Q: The target is an arsenate reductase family protein from Eubacteriaceae: MISRILDNVAVSKFTYDPDTDKLTTDYIGDSHHLTDEYRQNYDWDELSKPLPLFVYYPKCSTCRKAKKFLDDNGVAYQSRDIAADRLKAPELLALMGRSELPVRRFFNTSGKLYRERGLKDQVGQMSPEAAAACLAEDGMLVKRPILALPDRVILGFNEDKWRAFLNL

The starting nanobody, numbered sequentially along its chain: QVQLQESGGGLVQAGGSLRLSCAASGSTSNINLMGWYRQAPGKEREQVAGINQVGLTAYADSVKGRFTISRDNDTVYLQMNSLKPEDTAVYYCAAIAYLSYFSPERFAYWGQGTQVTVSS

A: Every structure and binding effect described here is predicted by computation rather than measured.

Q: What does V54P+A58Y+Y98F do to the binder?

A: It is computed to be neutral, so the start remains the running best. Neither version settles into a reliable pose, leaving no contacts by which to judge these changes in CDR2 and CDR3.

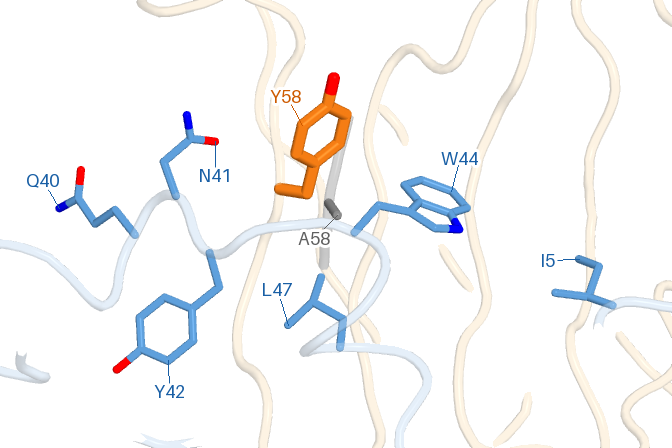
A58Y near target Y42, W44 and L47, with the old side chain gray, the new one orange and target residues blue. Here and below, any dashes link polar atoms that lie close in one sampled model; the text counts only contacts that most of the models share.

Q: What about S100Q, in CDR3?

A: The prediction is essentially unchanged. Glutamine offers a longer polar reach than serine, but the binder's placement stays uncertain.

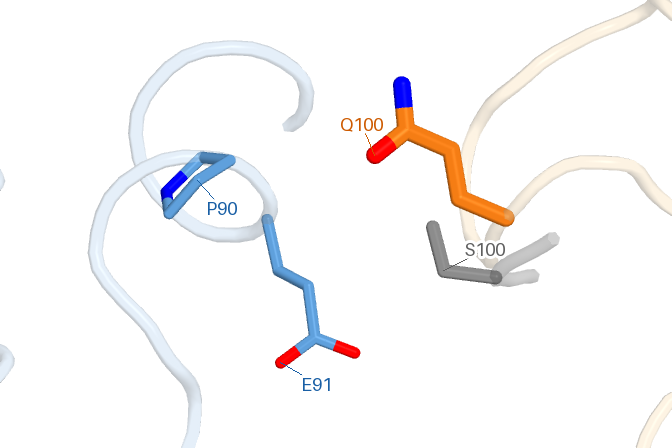
S100Q with target P90 and E91.

Q: And R106L, in the same loop?

A: This too is computed to be neutral. Trading a positive charge for a hydrophobic side chain yields no dependable pose.

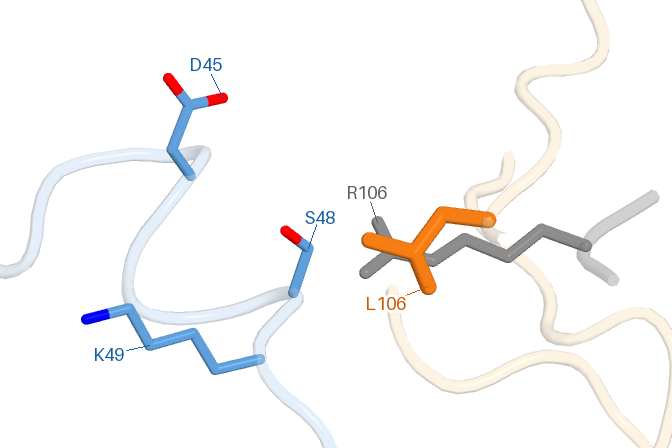
R106L with target D45, S48 and K49.

Q: How does S29R+G50E+N52E fare?

A: The mutant is computed to be unfavorable. It adds a positive charge to CDR1 and two negative charges to CDR2, but with no trustworthy pose before or after, contacts cannot explain the decline.

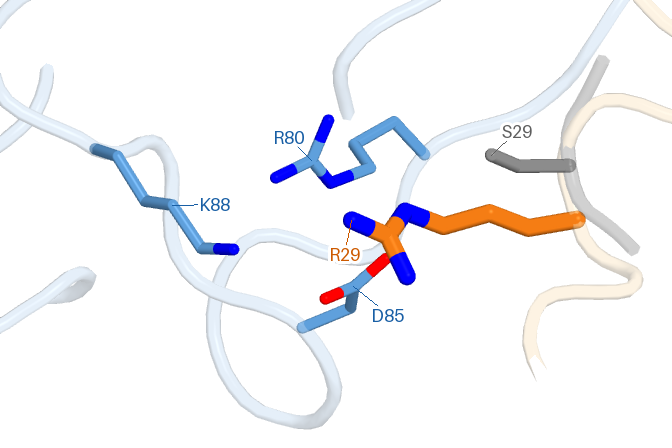
S29R, overlaid on the new pose, with target R80, D85 and K88.

Q: What happens with N52G+A58V+Y59F?

A: These CDR2 changes are computed to be strongly favorable and give the new running best. A defined pose appears, with binder V58 resting against target D43, W44 and L47. Binder G52 only grazes target L47, and binder F59 brushes target Q40. Valine plausibly suits the hydrophobic tryptophan and leucine while glycine leaves them room, though no single change can take the credit.

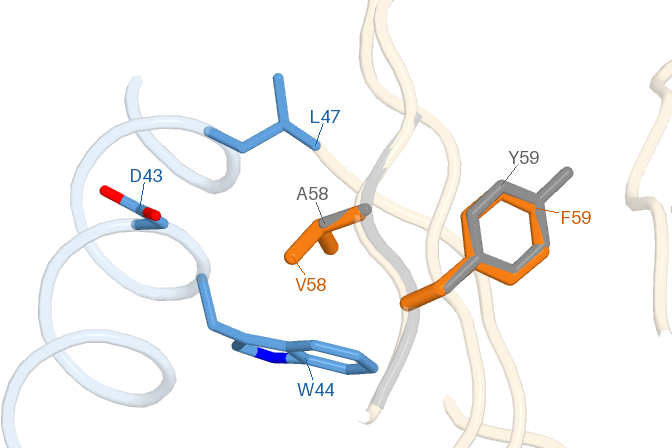
A58V and Y59F, overlaid on the new pose, with target D43, W44 and L47.

Q: What does Y101I do in CDR3?

A: It is computed to be favorable and is carried forward. The tyrosine lay against target P50, L51 and L53 and hydrogen-bonded to the L51 backbone. Isoleucine gives up L51 but reaches target A148, L149 and P150, keeping P50, L53 and its backbone hydrogen bond to target R98. A compact, branched side chain seems to suit this nonpolar patch.

As the pose shifts, binder L56 meets target Y42, binder F102 meets target L53, and binder D61 moves away from the like charge of target D36. These may also help.

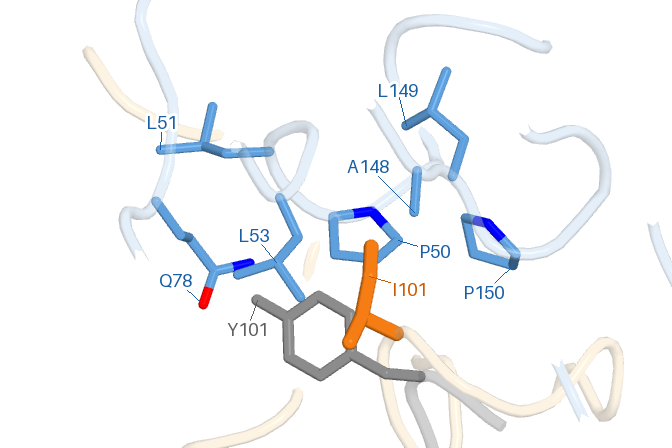
Y101I, overlaid on the new pose, with target P50, L51, L53 and A148 to P150.

Q: And Y98G on that running best?

A: The change is computed to be strongly unfavorable. Binder Y98 covered target S48, K49, P50 and P150, whereas glycine holds no lasting contact. The binder moves, its N32 losing target K49 and P50 and its I96 losing target S48. The ring probably helps seat these other residues too.

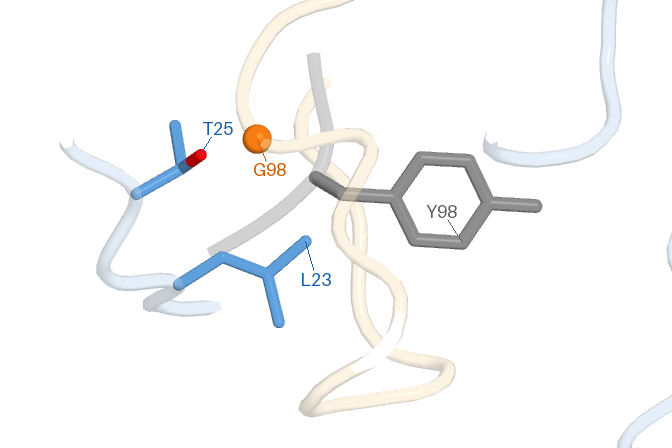
Y98G, overlaid on the new pose, with target L23 and T25.

Q: How about F102K?

A: The computed effect is very unfavorable. Binder F102, in CDR3, sat against target L53, L87, E91 and L95, with a backbone hydrogen bond to target R98. With lysine there is no reliable pose. Although a glutamate is nearby, three leucines line this site, and they likely make a poor home for a charge.

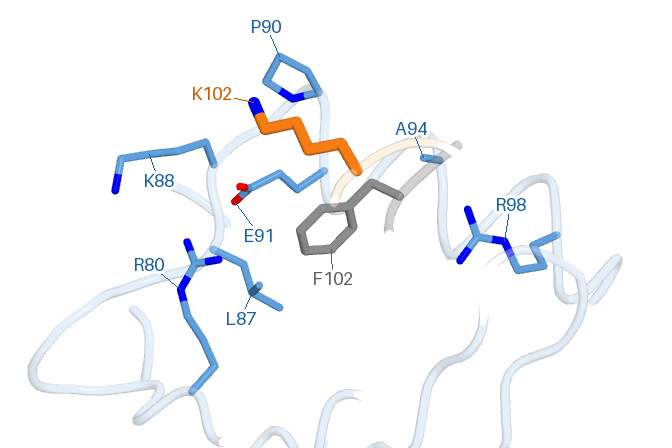
F102K, overlaid on the earlier pose, with target residues including L87, E91 and R98.

Q: What comes of G52F?

A: It is computed to be unfavorable by a wide margin. Where glycine scarcely reached target L47, phenylalanine presses on both L47 and W44. But the pose moves: binder P104 gains target R98 and P150, while binder N32 loses target K49 and P50 and binder L33 loses target L47. The added bulk appears to displace CDR1, so a new hydrophobic contact need not be a net gain.

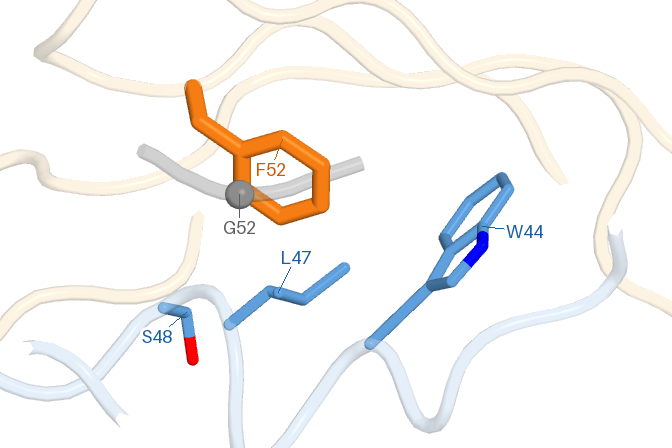
G52F with target W44, L47 and S48.

Q: What does Y98K do?

A: This mutant is computed to be strongly unfavorable. Lysine keeps none of the tyrosine's contacts. Binder N32 again leaves target K49 and P50, and binder F102 loses its backbone hydrogen bond to target R98. Taken with Y98G, this suggests that the position needs a broad ring, which a flexible, charged chain cannot replace.

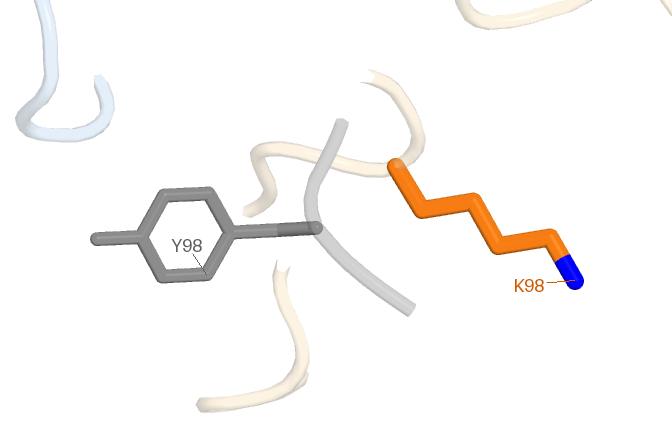
Y98K, overlaid on the new pose, with no target residue close enough to draw.

Q: And L56D, in CDR2?

A: It comes out neutral in the prediction, and leucine stays. Leucine touched target Y42 and L47, while aspartate keeps only L47. In the shifted pose, binder R106 gains target I5, binder I101 loses target A148, and binder D61 nears target D36 again. Position 56 apparently does not have to be hydrophobic.

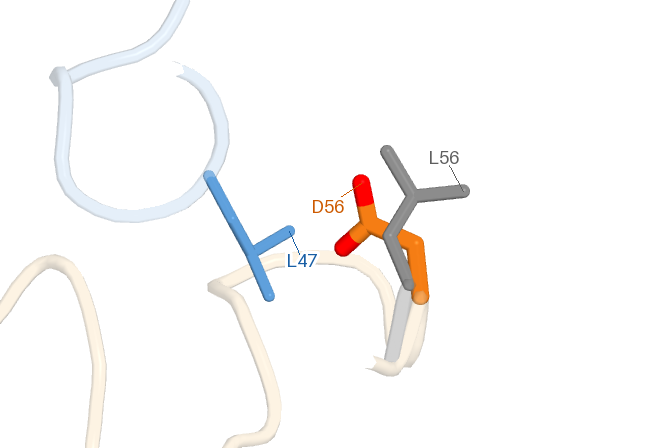
L56D, overlaid on the new pose, with target L47.

Q: What is the effect of S103N?

A: This CDR3 change is computed to be unfavorable. Serine lightly touched target R98 and P150, and asparagine skims only R98. Binder Y98 also loses target P150, and binder I101 loses target A148. The larger side chain may nudge the loop off that patch, though these small differences do not settle the cause.

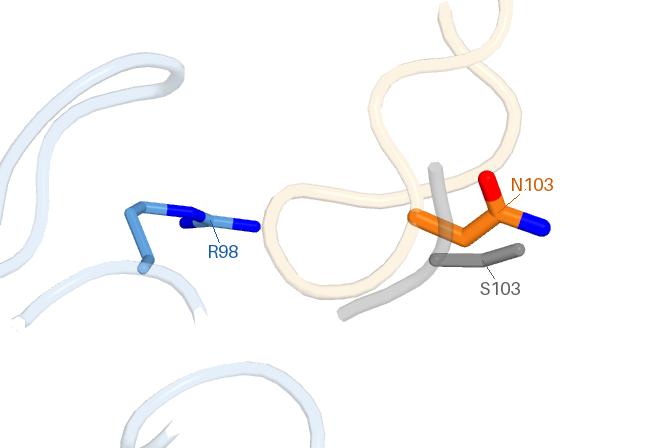
S103N with target R98.

Q: How does I51L+G52Y+T57W fare?

A: Together these CDR2 changes are computed to be highly unfavorable, and the pose becomes uncertain. Binder I51 had no stable contact, G52 grazed target L47, and T57 skirted target R39 to Y42 and L47. Two large rings may crowd this face. That would agree with G52F, but the blame cannot be apportioned.

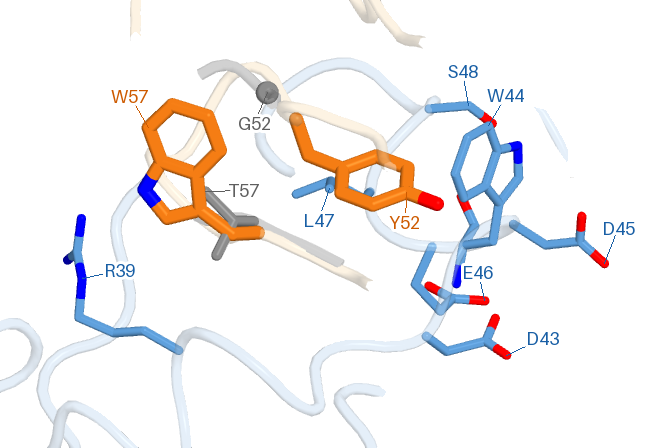
T57W and G52Y, overlaid on the earlier pose, with target R39 and D43 to S48.

Q: What about N32A, in CDR1?

A: A large unfavorable effect is computed. Asparagine lay along target S48, K49 and P50, and alanine reaches only S48. The binder repositions, its Y98 losing target K49 and P150 and its L56 losing target Y42. New hydrogen bonds from binder Q53 and Y98 to target Q78 do not compensate. Asparagine's length and polar amide seem to help hold the binder against this stretch.

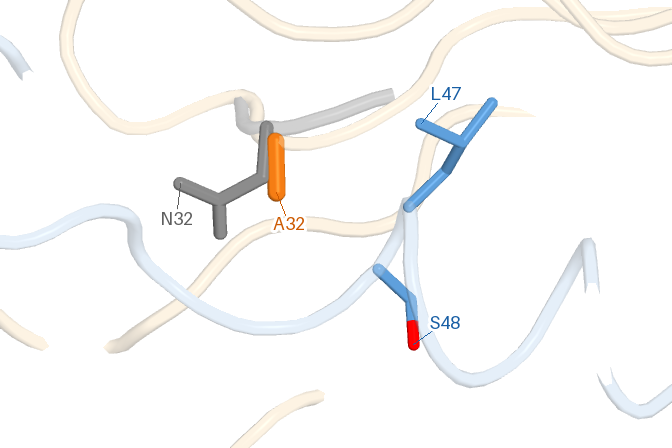
N32A, overlaid on the new pose, with target L47 and S48.

Q: What does F59Y do?

A: Restoring the original tyrosine is computed to be neutral, so phenylalanine stays. Its faint contact with target Q40 disappears as the pose shifts. This hints that the earlier CDR2 gain owed more to binder G52, V58 or both.

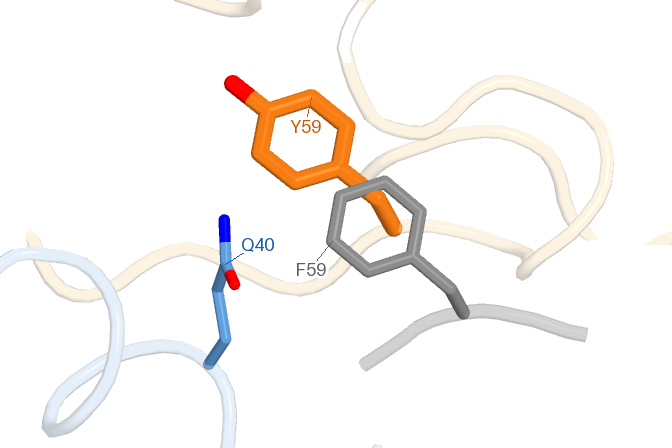
F59Y with target Q40.

Q: And L56Y?

A: The predicted outcome is about the same, and the running best stands. Tyrosine keeps target Y42 and L47 and adds target I5. Since leucine, aspartate and tyrosine fare alike, position 56 looks tolerant of both size and charge.

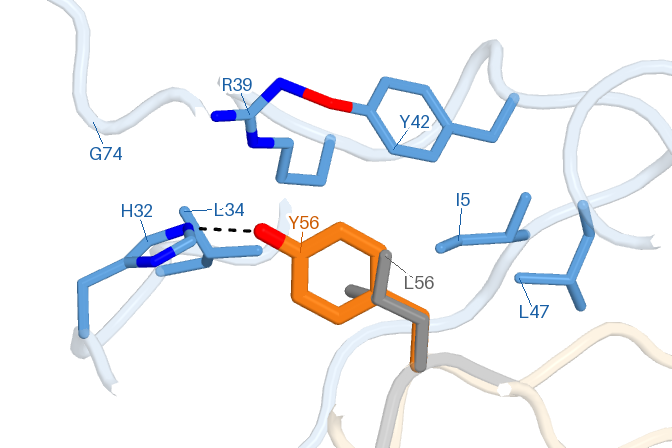
L56Y, overlaid on the new pose, with target residues including I5, Y42 and L47.

Q: What happens with A108D, in CDR3?

A: It is computed to be favorable and joins the running best. Neither alanine nor aspartate holds a steady contact with the target, so direct contacts do not explain the gain. The pose does shift: binder V54 and L56 meet target Y38 and binder V58 regains target D43, while binder Y98 loses target P150 and binder I101 loses target A148. An indirect effect through loop shape or charge is possible.

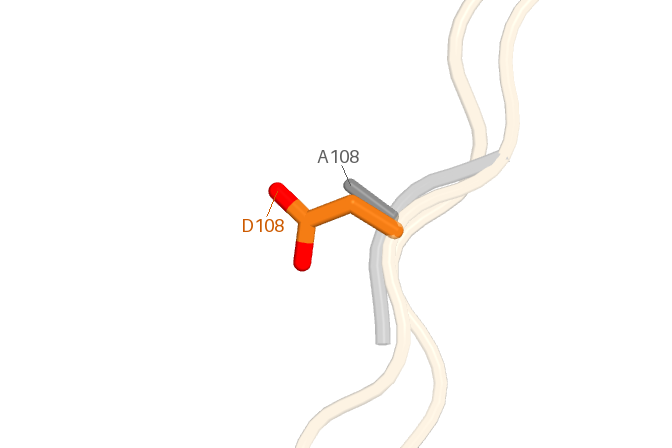
A108D, overlaid on the new pose, with no target residue close enough to draw.

Q: How about F102L?

A: This change is computed to be strongly unfavorable. Leucine keeps target L53, E91 and L95 and the backbone hydrogen bond to target R98, but misses target L87. The binder shifts, its N32 losing target K49 and its V54 and L56 losing target Y38. Since lysine also fared badly, the site seems to need phenylalanine's size and shape as well as its hydrophobicity.

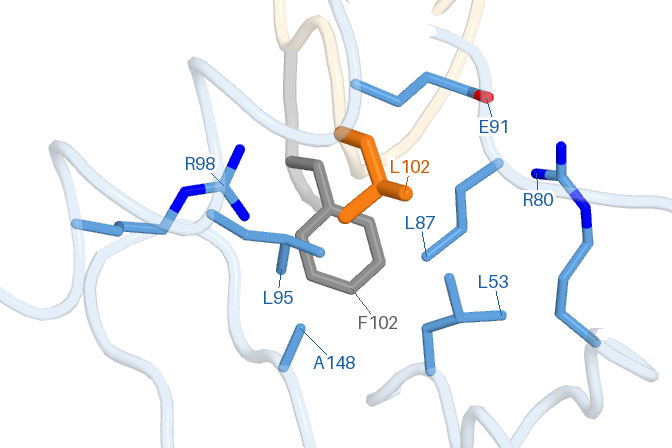
F102L, overlaid on the new pose, with target residues including L53, L87, E91 and L95.

Q: Which design is best overall?

A: The one carrying N52G+A58V+Y59F+Y101I+A108D, which has a confidently modelled interface and is computed to be far more favorable than the start: QVQLQESGGGLVQAGGSLRLSCAASGSTSNINLMGWYRQAPGKEREQVAGIGQVGLTVFADSVKGRFTISRDNDTVYLQMNSLKPEDTAVYYCAAIAYLSIFSPERFDYWGQGTQVTVSS

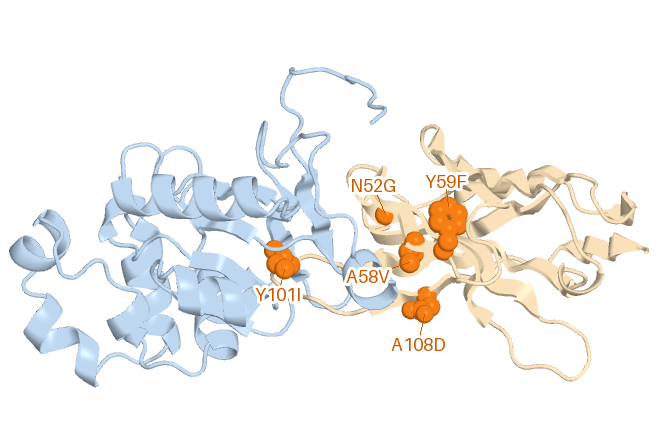
The whole final complex, with the target pale blue, the binder pale orange and the side chains that differ from the start as orange spheres.

Q: What does this target want from a binder?

A: The predictions favor covering three neighboring areas. On the target's hydrophobic surface, they favor a branched nonpolar residue at binder 101, against target P50, L53, L149 and P150, and phenylalanine at binder 102, among target L53, L87 and L95. Both positions make backbone hydrogen bonds to target R98.

Along target S48 to P50, they favor tyrosine at binder 98 and asparagine at binder 32, which in the final model hydrogen-bonds to the target's K49 backbone. Around target W44 and L47, they favor glycine at binder 52 together with valine at 58, with binder L33, Y37 and Q47 also meeting W44.

Aspartate at binder 108 is favored for unclear reasons, while binder 56 and 59 tolerate the alternatives tried. The predictions argue against a large ring at binder 52, lysine at 98 or 102, smaller side chains at 32, 98 or 102, and asparagine in place of serine at 103.